Biochemist: Our target is a tail protein from a viral metagenome: MAFEDGSKNVKVIGGPISFYEEYTTTNLYVERSFGGACNSLTITNDSSTDTVSISFDGTTLEADLKPGESLTLNTQDRSSVYIIGATGGDNVRIWGW

The starting binder is an antibody Fv: VH: QVQLQQSDAELVKPGASVKISCKASGYTFTTYPMHWAKQKPEQGLEWIGYIDPRDGKTKYNEKFKGKATLTADKSSSTAYMQLNSLTSEDSAVYFCKRDEYEHWGQGTTLTVSS VL: DIQMTQSPASLSVSVGETVTITCRASENIRDYVAWYQQKQGKSPQLLVYAASKLADGVPSRFSGSGSGTQYSLKINSLQSEDFGSYYCQHYFRVPETFGGGTRLEIK

Computed backbone of the complex, before any changes:
């Protein structure tokens, strides 16, 4: 609402990373559980050649991550993400806070 | 080297149940989901579902819900598919296949005969 | 569910010819497509994945192409060992479905 002066409270949301995983994709949307809810999620596709795809329910495509791309999402209390690779074997890094 | 060894062919009566096994070797069993497929000579291949052996989670083709039950035993690196209430429509070759699809079991022929 | 419509259902061709098999998906499947060869009495063997990537050990006369809803498998300079059945499969989401198959017979 009026956060221009009170934006100091927003920094609590950007606190320490509460979840981190290095994950190798398969040819299925495999759930990566955070062990609790996260408000924000960063995913980096470390593949130099392949695209990976992201879902929050294991069926609905939310976004593609092209080789080398990073994506930050406001997940609003989500506790997991699903990631699939058409090639499989793609390294991704996942941060949640 | 990855190998998926399935149980032997089965001849069973209508109404019975059968449990087909798929023993995995040559890789870490819990790394990859295991899929199952059905093949009849004139109807091609149908995907049945998968099991994630890490936590036992399953997904099924709606056509096979209630017909097939997928389980996995981490200690023996073996996936199982139980087929219930068998009819002649269940006569087929059943394959296990590891995710990443390069590795298939040799198939298990099921014949349901009265 | 995503349907995979594969054509032709069967084909009789001579050694040395070039063959193209097609699959049409009922929706955009983003190159999540595999192609298999199956010899009678054997399990399927992966030829192509990710629409265009050749599996290890597959001869270079096989190639995959396409995007969106239209995908093809091409066999250049057909060899006698290439007869059998061919299937496409999407793995974009569950349930994963196969095309109806193409029986390739040597004339």
């Amino acid at each position: 609402m009026a956060f221009e002066d009170g934006s100091k409270n927003v920094k609590v949301i950007g606190g320490p990373i509460s979840f981190y995983e290095e994950y190798t994709t398969t040819n299925l949307y495999v759930e990566r559980s955070f062990g609790g809810a996260c408000n924000s999620l960063t995913i980096t596709n470390d593949s130099s050649t392949d695209t990976v795809s992201i879902s929050f329910d294991g069926t609905t495509l939310e976004a593609d991550l092209k080789p080398g791309e990073s994506l930050t999402l406001n997940t609003q209390d989500r506790s997991s993400v699903y990631i699939i690779g058409a090639t499989g074997g793609d390294n991704v890094r996942i941060w949640g806070w | 080297q990855v190998q998926l060894q399935q149980s032997d062919a089965e001849l069973v009566k209508p109404g019975a149940s059968v449990k087909i096994s798929c023993k995995a070797s040559g890789y870490t069993f819990t790394t990859y989901p295991m899929h199952w497929a059905k093949q009849k000579p004139e109807q091609g291949l149908e995907w049945i579902g998968y099991i994630d052996p890490r936590d036992g989670k399953t997904k099924y083709n709606e056509k096979f819900k209630g017909k097939a039950t997928l389980t996995a035993d981490k200690s023996s690196s073996t996936a199982y598919m139980q087929l219930n209430s068998l009819t002649s429509e269940d006569s087929a070759v059943y394959f296990c296949k590891r995710d990443e699809y390069e590795h298939w079991g040799q198939g298990t022929t099921l014949t349901v005969s009265s | 569910d995503i349907q995979m419509t594969q054509s032709p259902a069967s084909l009789s061709v001579s050694v040395g010819e070039t063959v193209t098999i097609t699959c049409r998906a009922s929706e955009n499947i983003r190159d999540y497509v595999a192609w298999y060869q199956q010899k009678q009495g054997k399990s399927p063997q992966l030829l192509v994945y990710a629409a265009s990537k050749l599996a290890d050990g597959v001869p270079s006369r096989f190639s995959g192409s396409g995007s969106g809803t239209q995908y093809s498998l091409k066999i250049n300079s057909l060899q006698s060992e290439d007869f059998g059945s061919y299937y496409c499969q999407h793995y974009f989401r569950v349930p994963e479905t196969f095309g109806g198959g193409t029986r390739l017979e040597i004339k």

How does it sit?

Structural biologist: All structures and outcomes here are computed predictions, not measurements. Numbering runs sequentially along each chain. Heavy Pro33, His35, Tyr50 and Asp99 gather around target Leu28, in a loop. Light Tyr32, Tyr49, Ala50 and Tyr91 cover the target stretch from Ile84 to Thr87. Salt bridges join heavy Lys57 to target Glu31, light Arg30 to target Asp64, and light Lys53 to target Asp50.

Biochemist: The first trial is heavy P33H + heavy R54Q + light Y32H. How would affinity compare with the parent, meaning the best design so far?

Structural biologist: Heavy Pro33 rests on target Leu28, heavy Arg54 lies near the like-charged target Arg32, and light Tyr32 hydrogen-bonds to target Ser53 while covering Ile84 to Ala86. Predicted affinity is lower, with no reliable pose. Disturbed packing may outweigh any relief of charge repulsion.

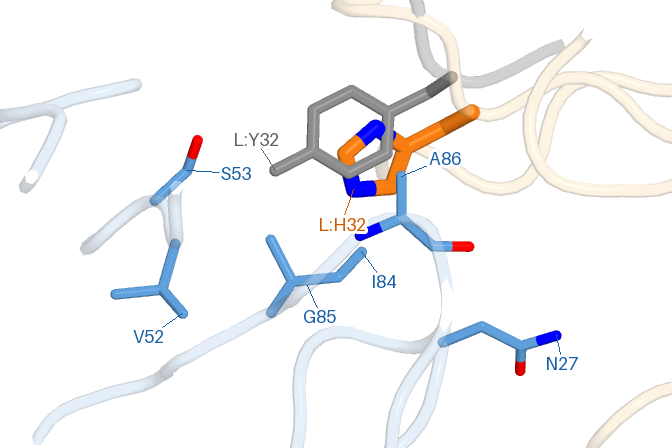
Light Y32H near target Ser53, Ile84 and Ala86, with the old side chain gray, the new one orange and target residues blue. These views use one predicted model apiece and draw its polar contacts as dashes; the text follows the consensus of the predictions, so the two can differ.

Biochemist: What is expected of heavy Y50K + light Y49F + light Y91W?

Structural biologist: Heavy Tyr50 contacts target Leu28, and light Tyr49 target Thr87. Light Tyr91 lies against target Asn27 and hydrogen-bonds to the target's Ala86 backbone. Binding is likely impaired. The placement is uncertain, but lysine may suit a leucine neighbor poorly, and tryptophan lacks tyrosine's hydroxyl.

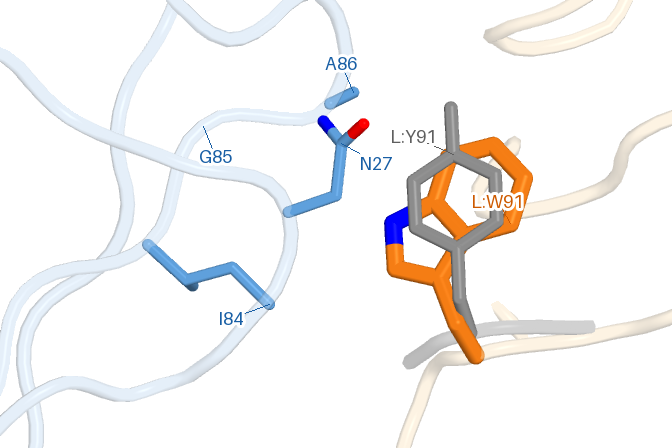
Light Y91W, overlaid on the parent's pose, near target Asn27 and Ala86.

Biochemist: Gain, loss or no change from heavy D99G + light Y32F + light Y91F?

Structural biologist: Heavy Asp99 hydrogen-bonds to the backbone of target Asn27, and the tyrosines to target Ser53 and Ala86. A predicted loss. No dependable pose emerges, though all three substitutions remove hydrogen-bonding groups, a plausible shared cost.

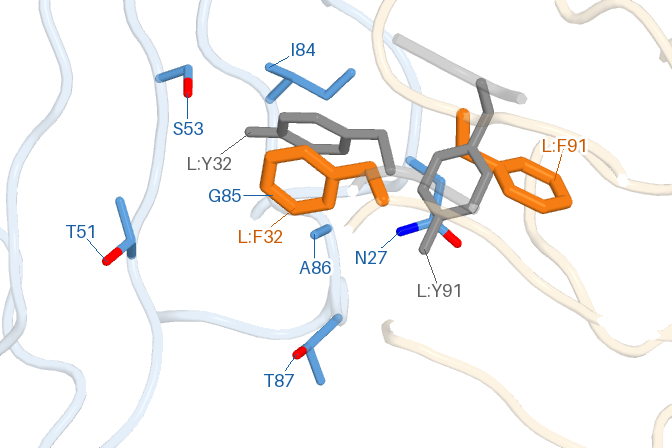
Light Y32F + light Y91F, overlaid on the parent's pose, near target Asn27, Ser53 and Ala86.

Biochemist: Any binding benefit from heavy Y101K + light F92L?

Structural biologist: Heavy Tyr101 leans on target Asn27, while light Phe92 grazes target Tyr29, Leu61 and Ile84. Yes, a predicted benefit, and this becomes the parent. The lysine only brushes target Asn27, the leucine skims target Tyr29 and Ile84, and light Arg30 gains a hydrogen bond to target Ser53. Shedding two rings may let neighboring residues settle better.

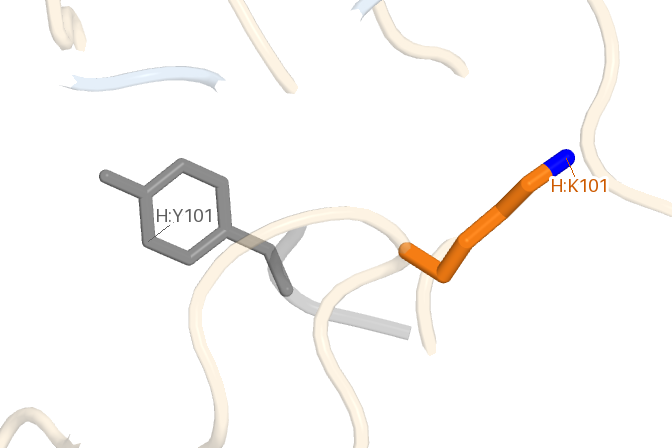
Heavy Y101K, with the earlier binder overlaid on the new pose and no target residue close enough to draw.

Biochemist: Imagine the parent with heavy K57R + light Y32L. How does affinity compare?

Structural biologist: Heavy Lys57 pairs with target Glu31, and light Tyr32 bonds to target Ser53. Predicted affinity is far lower, with no clear pose. Arginine keeps the charge, so I suspect the lost tyrosine ring and hydroxyl, though neither substitution is isolated.

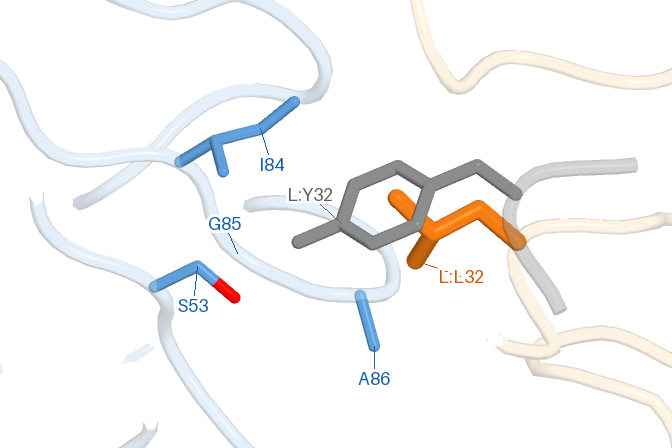
Light Y32L near target Ser53, Ile84, Gly85 and Ala86.

Biochemist: What is the outlook for light Y32S + light E96D?

Structural biologist: Light Tyr32 covers target Ile84 to Ala86, while light Glu96 scarcely reaches target Asn27 and Leu28. Binding is likely much impaired. The new contacts are unresolved, but serine's hydroxyl probably sits on too short a side chain to replace tyrosine's.

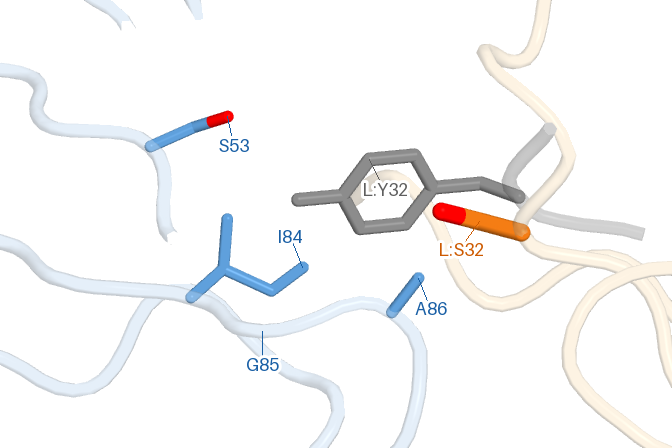
Light Y32S beside target Ser53 and Ile84 to Ala86.

Biochemist: Gain, loss or no change from heavy Y32F + heavy K57I + light V94G?

Structural biologist: Heavy Tyr32 rests on target Thr26, heavy Lys57 bridges to target Glu31, and light Val94 grazes target Leu28. A large predicted loss, without a trustworthy pose. The missing hydroxyl, the missing charge or a looser light CDR3 could each contribute.

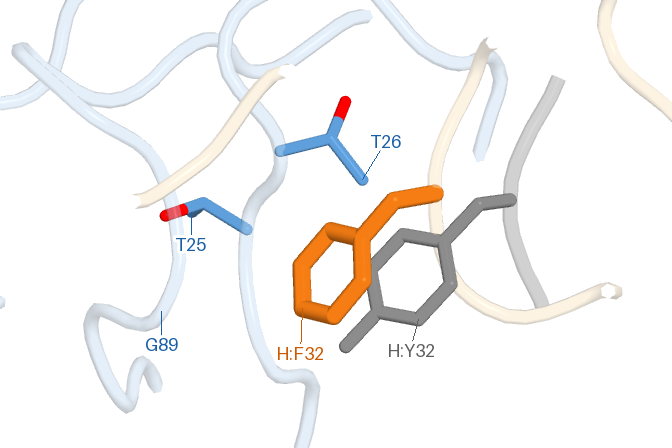
Heavy Y32F near target Thr25, Thr26 and Gly89.

Biochemist: Any benefit from heavy K57N + light Y91P?

Structural biologist: The lysine pairs with target Glu31, and the tyrosine contacts target Asn27 and Ala86. None, it is predicted to be a severe liability. The pose is uncertain, but proline removes the aromatic ring and its hydrogen bond and may distort the loop.

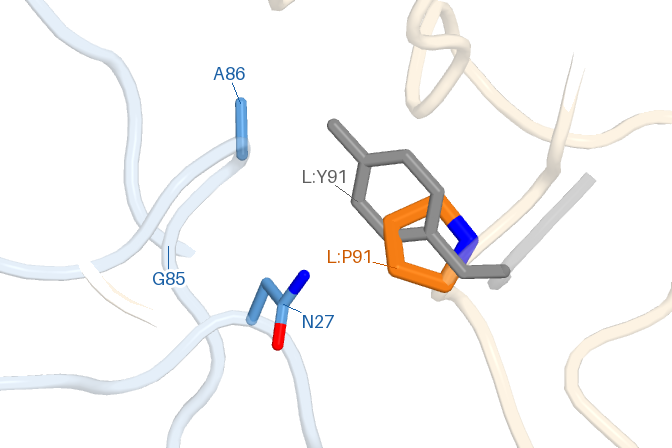
Light Y91P near target Asn27, Gly85 and Ala86.

Biochemist: How would affinity compare with heavy R54Y + light D31Y + light R93W?

Structural biologist: Heavy Arg54 is near target Arg32, light Asp31 brushes target Ala86, and light Arg93 lies on target Thr59. Predicted affinity is comparable, so the parent stays. Heavy Tyr54 finds no steady partner, light Tyr31 meets target Thr51 and Ala86, and light Trp93 spreads over target Tyr29 and Gly58 to Thr60. However, heavy Asp99 loses a hydrogen bond to target Thr26, and light Tyr32 leaves target Gly85. The gains and losses may cancel.

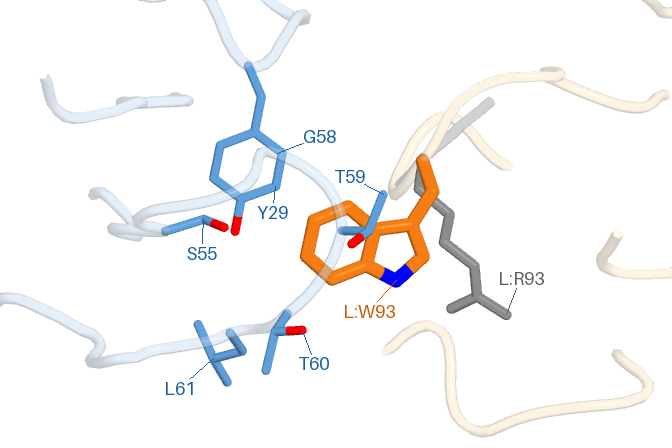
Light R93W near target Tyr29, Gly58, Thr59 and Thr60.

Biochemist: What is expected of heavy Y50L + heavy D99F + light K53N?

Structural biologist: Heavy Tyr50 contacts target Leu28, heavy Asp99 bonds to target Thr26 and Asn27, and light Lys53 pairs with target Asp50. Binding is likely far weaker, with no settled pose. Phenylalanine cannot make aspartate's hydrogen bonds and may crowd the target loop, while the lost salt bridge could add to the cost.

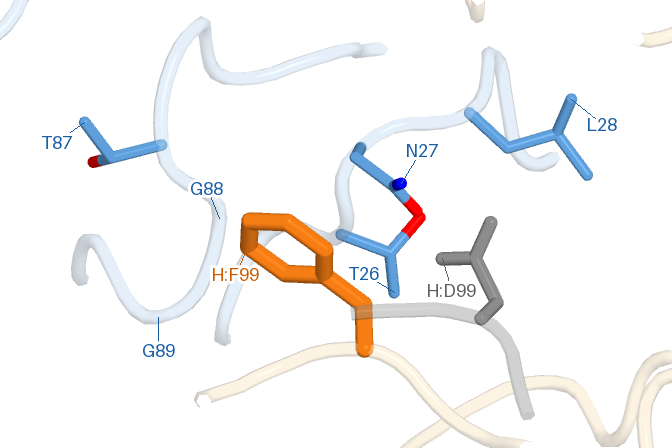
Heavy D99F near target Thr26, Asn27 and Leu28.

Biochemist: Gain, loss or no change from heavy Y32T + heavy P33L?

Structural biologist: These CDR1 neighbors rest on target Thr26 and Leu28, respectively. A large computed loss. The new contacts cannot be read reliably, but replacing both an aromatic ring and a rigid proline may reshape the loop.

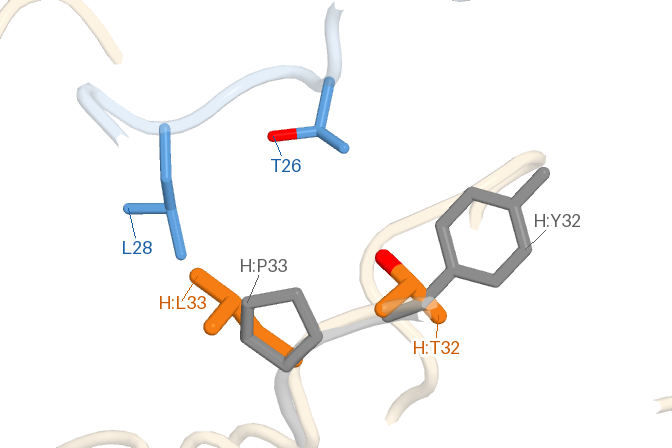
Heavy Y32T + heavy P33L, overlaid on the parent's pose, near target Thr26 and Leu28.

Biochemist: Any benefit from heavy Y32R + heavy H35R + light L92G?

Structural biologist: Heavy Tyr32 and His35 contact target Thr26 and Leu28, and light Leu92 skims target Tyr29 and Ile84. None, it is a predicted liability. The binder shifts, with heavy Arg32 on target Thr24, heavy Arg35 on target Leu28, and light Gly92 grazing target Tyr29. Heavy Pro33 and Tyr50 leave target Leu28, and heavy Lys57 loses its salt bridge. A long, charged side chain may fit poorly around that leucine.

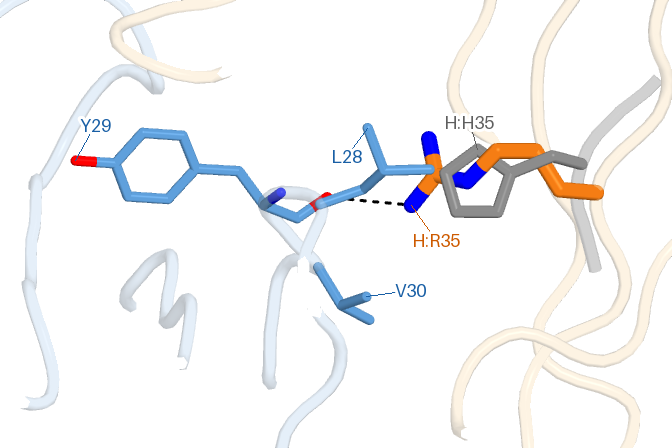
Heavy H35R, with the earlier binder overlaid on the new pose, near target Leu28, Tyr29 and Val30.

Biochemist: Imagine heavy D99E + light D31E + light L92I. Where does affinity go?

Structural biologist: Heavy Asp99 bonds to target Thr26 and Asn27. Light Asp31 only brushes target Ala86, and light Leu92 target Tyr29 and Ile84. Predicted affinity is far lower, with no reliable placement. All three substitutions are conservative, which suggests that geometry matters, perhaps especially side-chain length at heavy 99.

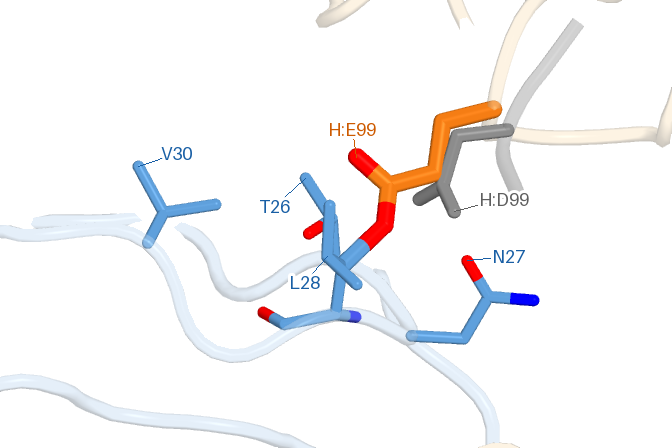
Heavy D99E near target Thr26, Asn27, Leu28 and Val30.

Biochemist: What is the outlook for heavy K57I + heavy K97G + heavy E100G?

Structural biologist: Heavy Lys57 pairs with target Glu31, heavy Lys97 has no steady target contact, and heavy Glu100 skims target Asn27 and Thr87 to Gly89. Binding is likely improved, and all three carry forward. Heavy Ile57 and Gly97 make no steady contact, heavy Gly100 grazes target Asn27, and heavy Tyr32 and Asp99 lose their respective packing and hydrogen bond with target Thr26. The contacts don't explain the gain, though the glycines might relax heavy CDR3. The salt bridge appears dispensable in this combination.

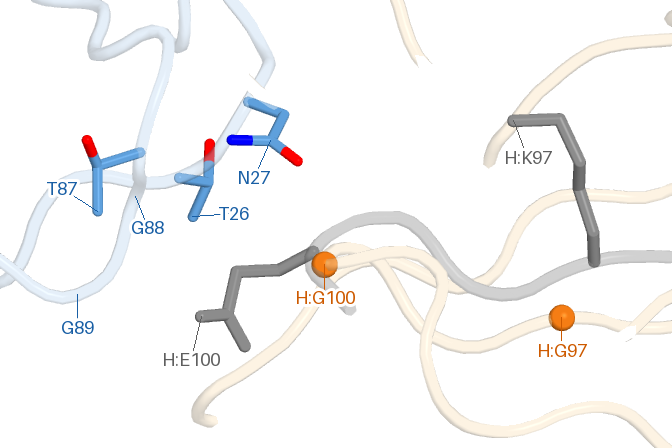
Heavy K97G + heavy E100G with target Thr26, Asn27 and Thr87 to Gly89.

Biochemist: Gain, loss or no change from heavy Y32F + light Y49V + light E96P?

Structural biologist: Heavy Tyr32 now lacks a steady partner, the framework residue light Tyr49 rests on target Thr87, and light Glu96 brushes target Asn27 and Leu28. A predicted loss. In a shifted pose, heavy Phe32 meets target Thr24, light Val49 keeps target Thr87, and light Pro96 and heavy Trp47 meet target Leu28. Heavy Pro33 and Tyr50 slide from target Leu28 to Val30, and heavy Asp99 loses its bond to the target's Asn27 backbone. The new packing may not repay those losses.

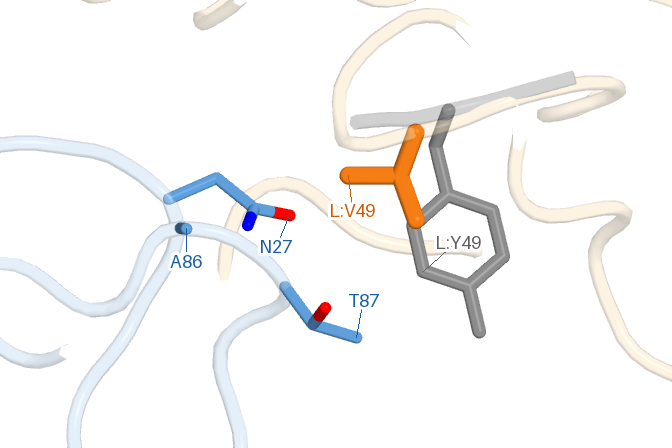
Light Y49V near target Asn27, Ala86 and Thr87.

Biochemist: Any benefit from light Y49V + light V94G + light E96P?

Structural biologist: Light Tyr49 contacts target Thr87, while light Val94 and Glu96 graze target Leu28. None, it is a severe predicted liability. The pose shifts, with light Val49 on target Thr87 and light Pro96 on target Leu28. Heavy Pro33 and Tyr50 again trade target Leu28 for Val30, and heavy Asp99 loses its backbone partner. Light Gly94 and heavy Tyr50 gain hydrogen bonds to the target backbone at Gly58 and Glu31, respectively. Glycine's flexibility might cost more than these provide.

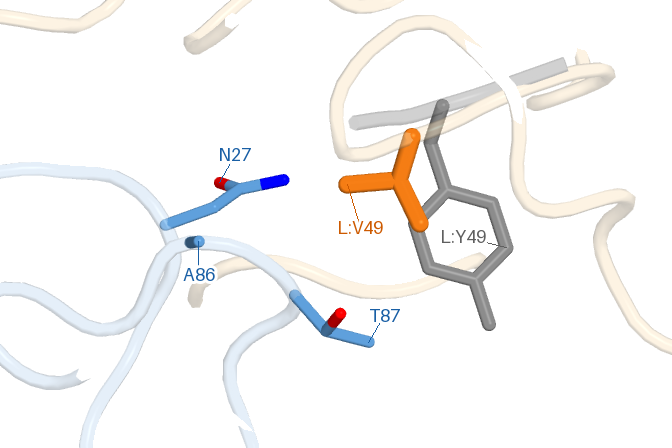
Light Y49V beside target Asn27, Ala86 and Thr87.

Biochemist: How would affinity compare with light I29K + light Y49V + light E96P?

Structural biologist: Light Ile29 has no steady target contact, light Tyr49 rests on target Thr87, and light Glu96 skims target Asn27 and Leu28. Predicted affinity is higher, and this becomes the parent. The pose shifts, light Val49 keeps target Thr87, light Pro96 and heavy Trp47 meet target Leu28, and heavy Pro33 and Tyr50 gain target Val30. Heavy Pro33 and His35 leave target Leu28, and heavy Asp99 loses its backbone partner, but heavy Tyr50 stays on the leucine. Proline plausibly suits that nonpolar spot better than glutamate. Yet the same valine and proline appear in both preceding trials, so the accompanying substitution seems to matter. Light Lys29 makes no steady contact, so any effect is probably indirect.

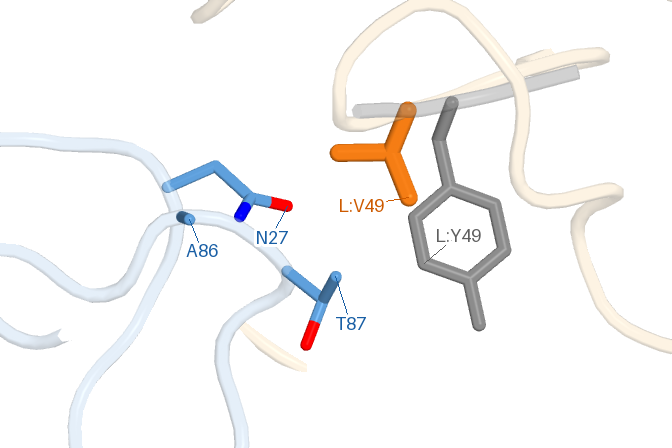
Light Y49V with target Asn27, Ala86 and Thr87.

Biochemist: Which design comes out best overall?

Structural biologist: That one, predicted to bind far better than the start, with a confidently modelled interface. It carries heavy K57I + K97G + E100G + Y101K and light I29K + Y49V + F92L + E96P: VH: QVQLQQSDAELVKPGASVKISCKASGYTFTTYPMHWAKQKPEQGLEWIGYIDPRDGITKYNEKFKGKATLTADKSSSTAYMQLNSLTSEDSAVYFCGRDGKEHWGQGTTLTVSS VL: DIQMTQSPASLSVSVGETVTITCRASENKRDYVAWYQQKQGKSPQLLVVAASKLADGVPSRFSGSGSGTQYSLKINSLQSEDFGSYYCQHYLRVPPTFGGGTRLEIK

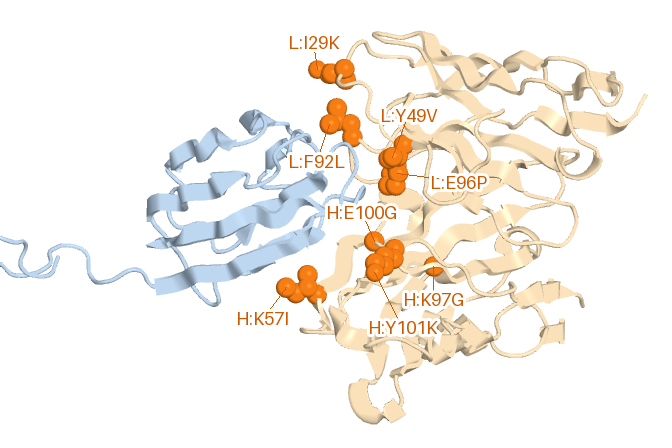
The final complex, with the target pale blue, the binder pale orange and side chains that differ from the start as orange spheres.

Biochemist: So what does this target want from a binder?

Structural biologist: The predictions favor nonpolar and aromatic packing around target Leu28 and Val30, supplied by heavy Pro33, Trp47 and Tyr50 and light Pro96. They favor tyrosines at light 32 and 91, hydrogen-bonding to target Ser53 and the Ala86 backbone, and a short aspartate at heavy 99 beside target Thr26. Valine at light 49 can suffice against target Thr87. Complementary charges complete the final model: light Arg30 with target Asp64, heavy Asp52 with target Arg32, and heavy Arg54 with target Glu21.

They disfavor combinations that replace those two light tyrosines or heavy Asp99, put positive charges beside target Leu28, alter heavy Tyr32 or Pro33, or place glycine at light 94. Extra aromatic contact does not guarantee a predicted gain. Since every trial combines substitutions, each preference for a single position remains an inference.